Scientist: The target is a DUF7674 domain-containing protein from Kribbella: MITFAQLPSLLVEWFQSAEEPVRTLIRERPGEGAVLTFGIVSECFWWGIFEPALRVHDVDVIVRCLRVAERLLDEGDQVIQDALVVRVLDYLSDPSWQEVVRLYSGPKA

The starting nanobody, numbered sequentially along its chain, is: QVQLAETGGGLVQPGGARTLSCAASESVSSYDALGWYRQAPGKPRELVAEIYGRGITTYGDSLKGRFTISRDNAANTVNLQMNNLAPEDTALYYCNALVFGPGGTLDYWGQGTQVTVSS

Here is the predicted structure of the unmutated complex.
Amino acid sequence: MITFAQLPSLLVEWFQSAEEPVRTLIRERPGEGAVLTFGIVSECFWWGIFEPALRVHDVDVIVRCLRVAERLLDEGDQVIQDALVVRVLDYLSDPSWQEVVRLYSGPKA
Amino acid sequence: QVQLAETGGGLVQPGGARTLSCAASESVSSYDALGWYRQAPGKPRELVAEIYGRGITTYGDSLKGRFTISRDNAANTVNLQMNNLAPEDTALYYCNALVFGPGGTLDYWGQGTQVTVSS
């Protein structure tokens, strides 16, 4: 099981470009605990990586983001799963992204 | 611009109860977290309670059980029920909202409402 405390370092491991946004968020909000996970998922993952990839149709990055989201929904703790549902899955329900999601997602998305 | 307006402060007798309310100019469902903080004179501001996600709550040390945070989507408010108040609960209470957006993290603060517990 992936815990919300592990997520910041894992996101940077999965996406090197997340290093500075993740570092900045943690530096600006020390001691935020579980609520910081919403910042990691929304600000760093969705707005920082996934949405830009969708906007420019970067298929390789889109597929990686979908696989990461599916893994987090499957292996993440309750805080991670809640953040994924409230932010990433909600955003992906937009009709603009439905075809992309259908083409590249697995059963968890 | 996001605006937060606190109400419900005032003078309370020890052992009493009070509900603080925070009205938001945007839908409360659009924020990543909503919370209450307090600051007594000469002390740092501290977390009282916050609510985020689909209803996950966090409370400051020793406040769980006496204080309860809730969201009211119909009234577009976040509320703090305070029970069994004591003089140490005397403080300026602030509403706070967090957004983790494309431009970074945004904090919004109300002007605060004073709660005074007299002995």

All structures and binding outcomes here are predictions, with no measurements behind them.

In the first round, what do Y52N and T105V do to the binder?

Colleague: The pair is predicted to bind worse. In the starting design, Y52 in CDR2 rests against target A34, V35 and F38, while T105 in CDR3 touches target R29 and hydrogen bonds to E43. Asparagine offers less surface and valine lacks the hydroxyl, but the variant has no reliable placement, so the cause is uncertain. The start remains the parent sequence.

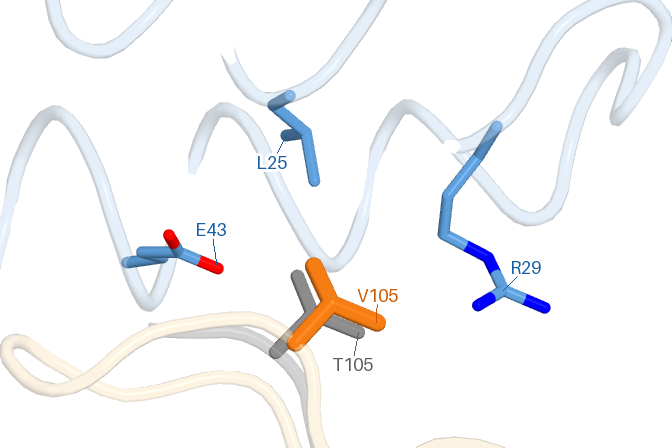
T105V overlaid on the earlier pose near target L25, R29 and E43, with the old side chain gray, the new one orange and target residues blue. These views use one predicted model apiece and draw its polar contacts as dashes; a bond that most other predictions lack is treated as absent in the text.

Scientist: What about Y52R with P102E?

Colleague: That comes out behind in the prediction and is dropped. The parent's P102, in CDR3, lies against target W47, so both substitutions bring charge to hydrophobic contacts. That may be costly, though the variant's own contacts are unresolved.

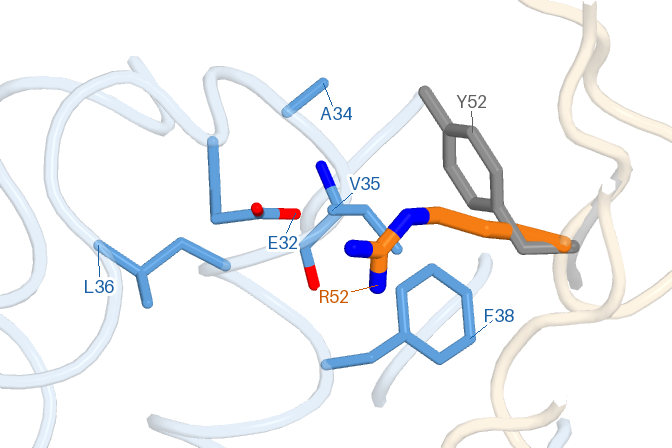
Y52R overlaid on the earlier pose near target A34, V35 and F38.

Scientist: And E50K with P102V?

Colleague: They are computed to be unfavorable, so the parent stays. Binder E50 in CDR2 sits near target E32, and lysine might be expected to relieve that repulsion. However, valine also removes the proline ring beside target W47. With no dependable model of this complex, their effects can't be separated.

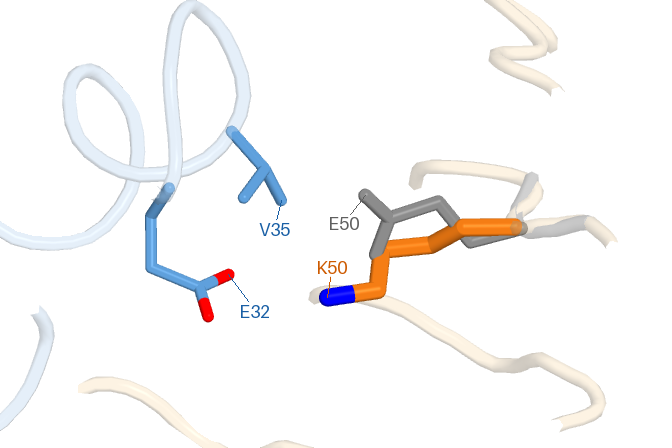
E50K overlaid on the earlier pose near target E32 and V35.

Scientist: How do Y31E and Y52S fare?

Colleague: The variant is predicted to bind worse and is set aside. Y31 in CDR1 only grazes target R87. Glutamate could pair with that arginine, but no trustworthy pose emerges to show it, and serine at 52 may cover too little of the hydrophobic patch around target F38.

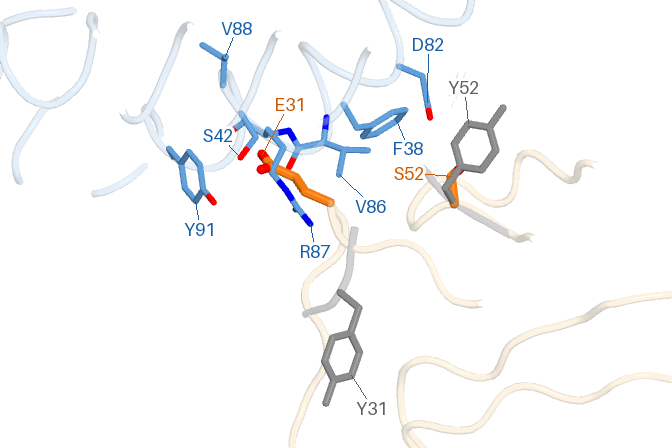
Y52S and Y31E overlaid on the earlier pose near target F38, D82 and R87.

Scientist: Next come S30R, F100N and G101Y.

Colleague: Together they come out behind in the prediction, with no clear binding position, and are discarded. The parent's F100 in CDR3 nestles against target L25, F38 and G39, with a backbone hydrogen bond to S42. Asparagine plausibly fills that space poorly. Arginine at 30 could also repel target R87, and tyrosine adds bulk where G101 skims target E43 and W47.

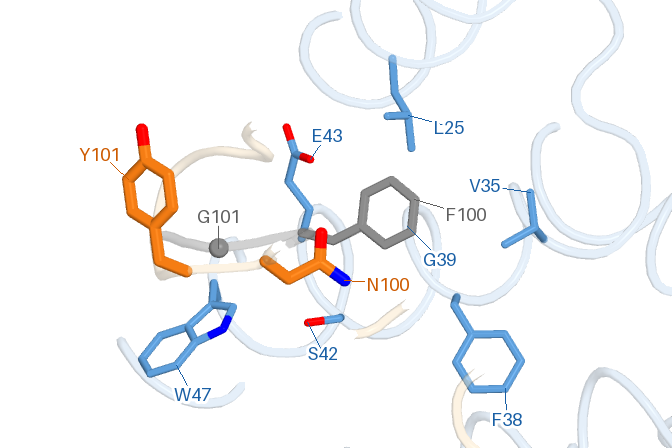
F100N and G101Y overlaid on the earlier pose near target F38, S42 and W47.

Scientist: What happens with R54L and P102I?

Colleague: This combination is computed to be unfavorable and isn't kept. R54 in CDR2 lies along target V85 and V86 and holds D82 through a salt bridge and a backbone hydrogen bond. Leucine can't form the salt bridge, and isoleucine changes the contact with target W47. Either could matter, since the new geometry is uncertain.

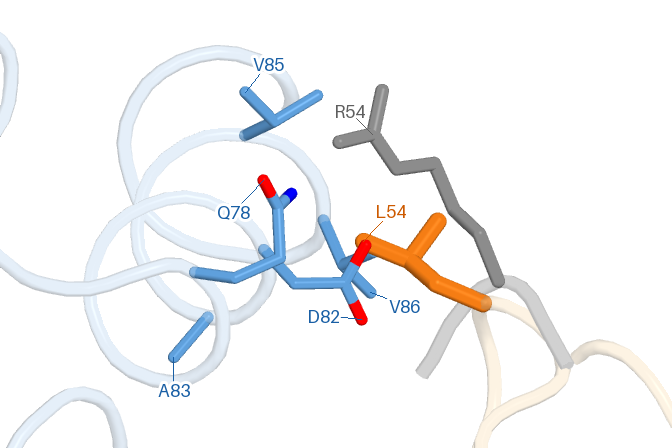
R54L overlaid on the earlier pose near target D82, V85 and V86.

Scientist: Does L98H with D107W change anything?

Colleague: Predicted binding gets worse, so the parent stands. Both CDR3 residues meet target R29, L98 by packing and D107 through a salt bridge. The variant can't be placed reliably, but losing the acidic partner for that arginine is a reasonable suspect.

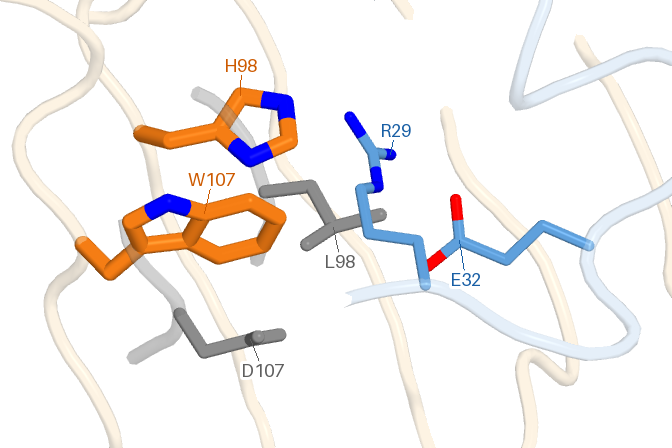
D107W and L98H near target R29 and E32.

Scientist: How about G104M, T105D and D107M?

Colleague: These CDR3 substitutions come out behind in the prediction and are dropped. Methionine at 107 again forfeits the salt bridge to target R29. Aspartate at 105 could repel target E43, which G104 also brushes. Those are inferences from the parent, as the variant lacks a credible pose.

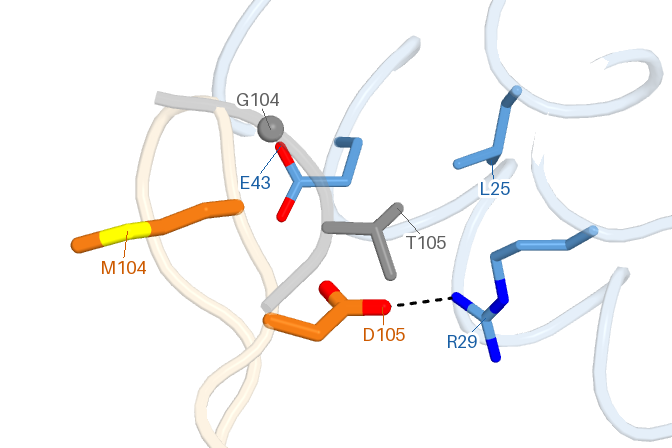
T105D and G104M near target L25, R29 and E43.

Scientist: What do A33V and T58N give?

Colleague: The pair is predicted to bind better and becomes the parent sequence. Position 33 in CDR1 makes only glancing contact with target V35, before and after, and position 58 in CDR2 has no consistent partner in either design. Valine adds hydrophobic surface, but the contacts don't explain the gain.

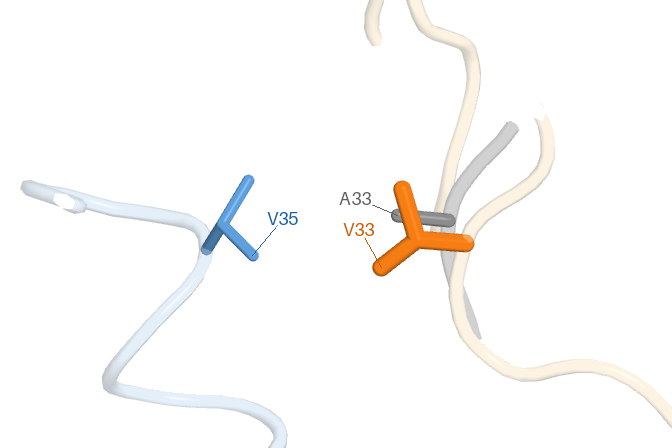
A33V beside target V35.

Scientist: On that parent, what about I56N, F100R and G101A?

Colleague: They come out far behind in the prediction and are rejected. I56 in CDR2 leans on target D82, F100 meets target L25, F38, G39 and E43, and G101 lightly touches E43 and W47. No convincing complex forms in the model. Trading the phenyl ring for a charge may hurt, although the other substitutions could contribute.

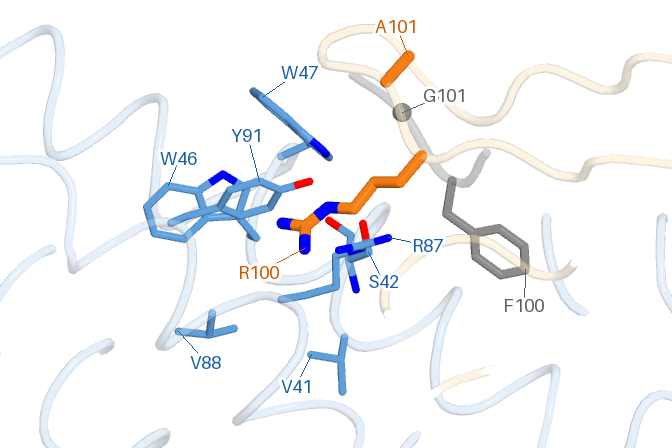
F100R and G101A overlaid on the earlier pose near target S42, W47 and R87.

Scientist: Then Y52T, I56A and G104N?

Colleague: This set is computed to be favorable and is carried forward. The binder shifts on the target. T52 gives up tyrosine's contacts with target A34 and V35, keeps F38 and hydrogen bonds to D82. A56 now sits against target Q78 and V79, with a backbone hydrogen bond to D82. N104 has no lasting contact, where glycine brushed target E43.

Elsewhere, binder D32 gains contact with target F38, and binder V33 settles against A34 and V35. Backbone hydrogen bonds from binder Y31 to target R87 and binder R54 to target D82 disappear, as does F100's contact with target L25. The smaller CDR2 side chains may permit this new fit, but no substitution can take the credit alone.

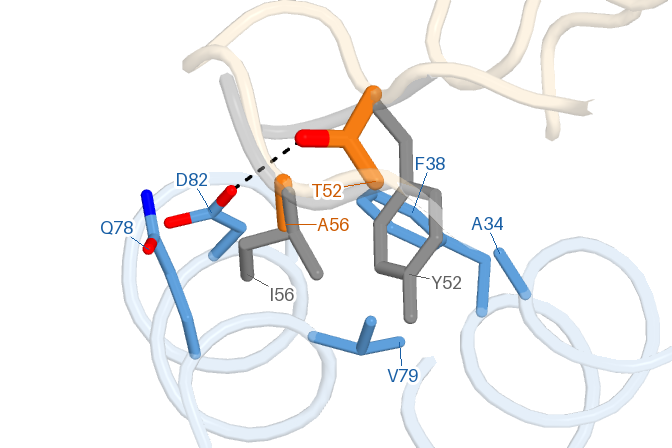
Y52T and I56A near target F38, Q78, V79 and D82, with the old binder overlaid on the new pose.

Scientist: Where do L98V and P102R leave things?

Colleague: They come out ahead in the prediction and join the parent sequence. In the shifted pose, position 98 contacts target V35 as either leucine or valine, and arginine takes over proline's contact with target W47. Arginine can lie favorably against an aromatic ring, which might help, though the unchanged partners offer no clear explanation.

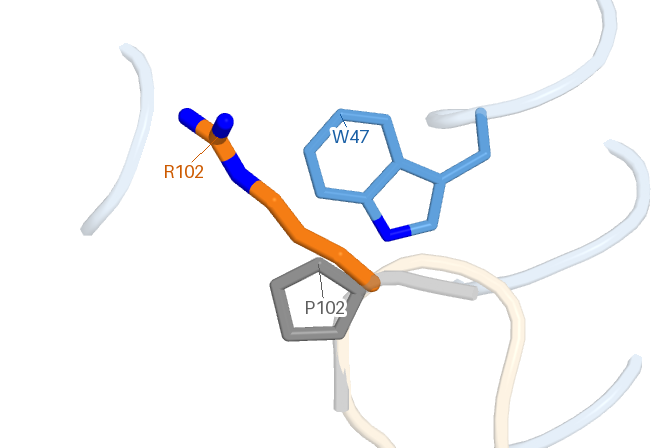
P102R beside target W47.

Scientist: What is the result of D32Y with N58D?

Colleague: It is predicted to bind much worse and isn't adopted. D32 in CDR1 touches target F38 and forms a salt bridge with R87, whereas tyrosine holds no steady contact. Position 58, now against target F4, stays there as aspartate. Binder Y31, Y37 and E50 gain contacts with target V86, E32 and G33 respectively, but binder V33 loses target A34, F100 loses S42, and T105 loses its hydrogen bond to E43. The missing salt bridge is a likely contributor.

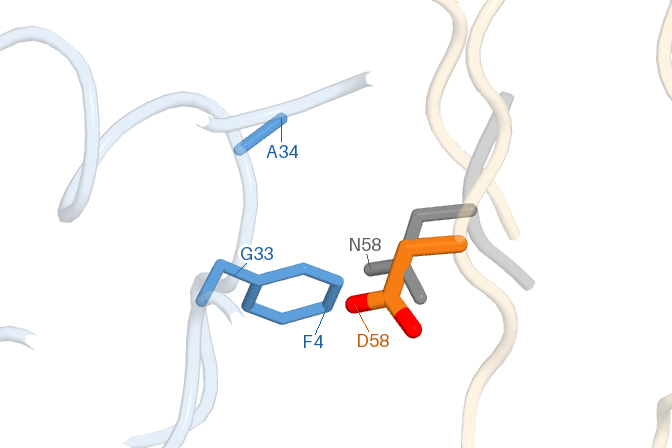
N58D near target F4, G33 and A34.

Scientist: And G53K with T105I?

Colleague: The prediction puts this pair ahead, making it the new parent sequence. G53 in CDR2 has no regular partner, while lysine reaches target V86, despite the like charge of nearby R87. Isoleucine at 105 gives up the hydrogen bond to target E43 and only skims L25 and E43. The added packing may outweigh those costs, and that hydrogen bond appears dispensable here.

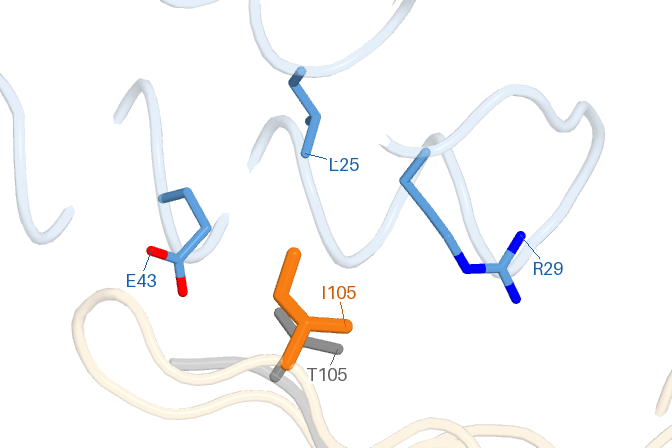
T105I near target L25, R29 and E43.

Scientist: What about T52Y, V98L and G101V?

Colleague: These are computed to be strongly unfavorable, leaving the parent unchanged. Tyrosine removes the hydrogen bond T52 makes to target D82, leucine enlarges the residue against target V35, and valine replaces a glycine close to target S42, E43 and W47. The pose becomes uncertain. Two of these restore starting residues, which may no longer fit, but crowding at 101 could equally be responsible.

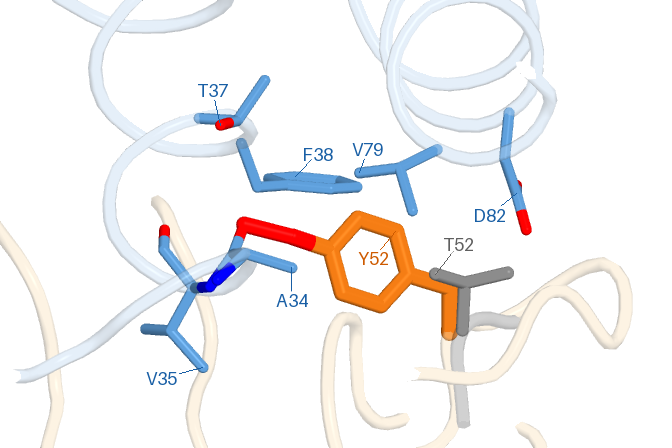
T52Y near target A34, V35, F38 and D82.

Scientist: How do E50R and N58Y perform?

Colleague: Predicted binding is far worse, and both are discarded. E50 now lies against target G33 and A34 and hydrogen bonds to the A34 backbone, while N58 touches target F4. Arginine's side chain can't accept a hydrogen bond as glutamate does, and tyrosine may be too bulky. Without a reliable pose, both remain conjectures.

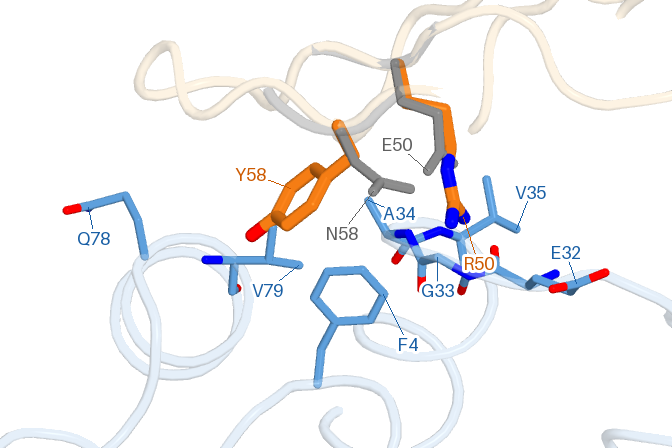
E50R and N58Y overlaid on the earlier pose near target F4, G33 and A34.

Scientist: And Y31F with V99I?

Colleague: The prediction is about level, so the parent is retained. Neither position 31 in CDR1 nor 99 in CDR3 has a persistent target contact, before or after, which fits the small consequence of these conservative substitutions.

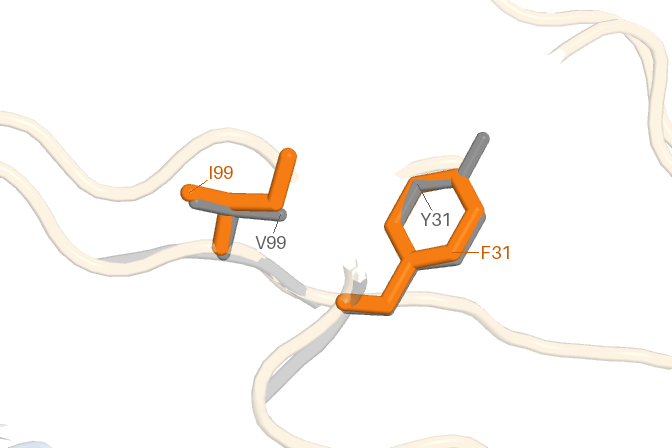
V99I and Y31F, with no target residue close enough to be drawn.

Scientist: Which design is best overall?

Colleague: The one carrying A33V, Y52T, G53K, I56A, T58N, L98V, P102R, G104N and T105I. It is predicted to bind far better than the start, with a confidently modelled interface.

Its sequence is: QVQLAETGGGLVQPGGARTLSCAASESVSSYDVLGWYRQAPGKPRELVAEITKRGATNYGDSLKGRFTISRDNAANTVNLQMNNLAPEDTALYYCNAVVFGRGNILDYWGQGTQVTVSS

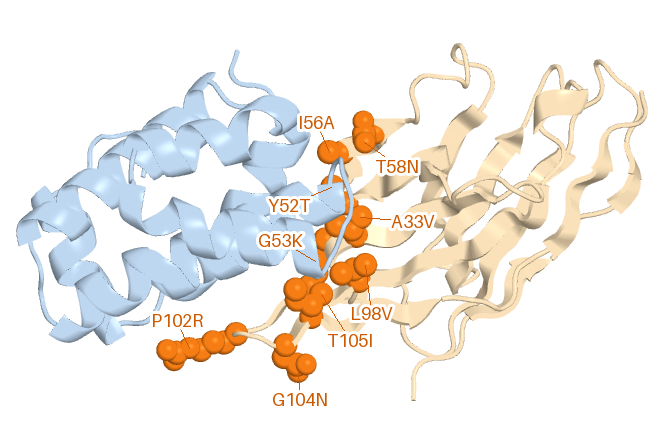
The final complex, with the target pale blue, the binder pale orange and side chains that differ from the start as orange spheres.

Scientist: So what does this target want from a binder?

Colleague: The predictions favor hydrophobic cover for the target's helical patch around A34, V35 and F38, supplied by compact valines at binder 33 and 98 and an aromatic F100. Around it, they favor acidic binder residues: D32 for target R87, D107 for target R29, and E50 for the target A34 backbone.

Target D82 is best served by a small hydroxyl-bearing T52, a positive R54 and the backbone of a small A56. At the edges, binder K53 meets target V86, N58 meets F4, R102 meets W47, and the G103 backbone bonds to E43.

The predictions discourage removing the salt bridges, making 50 positive, putting polar residues at 100, enlarging G101 or restoring tyrosine at 52 in the shifted pose. Since every substitution comes with others, these preferences rest on combinations and remain tentative for any single position.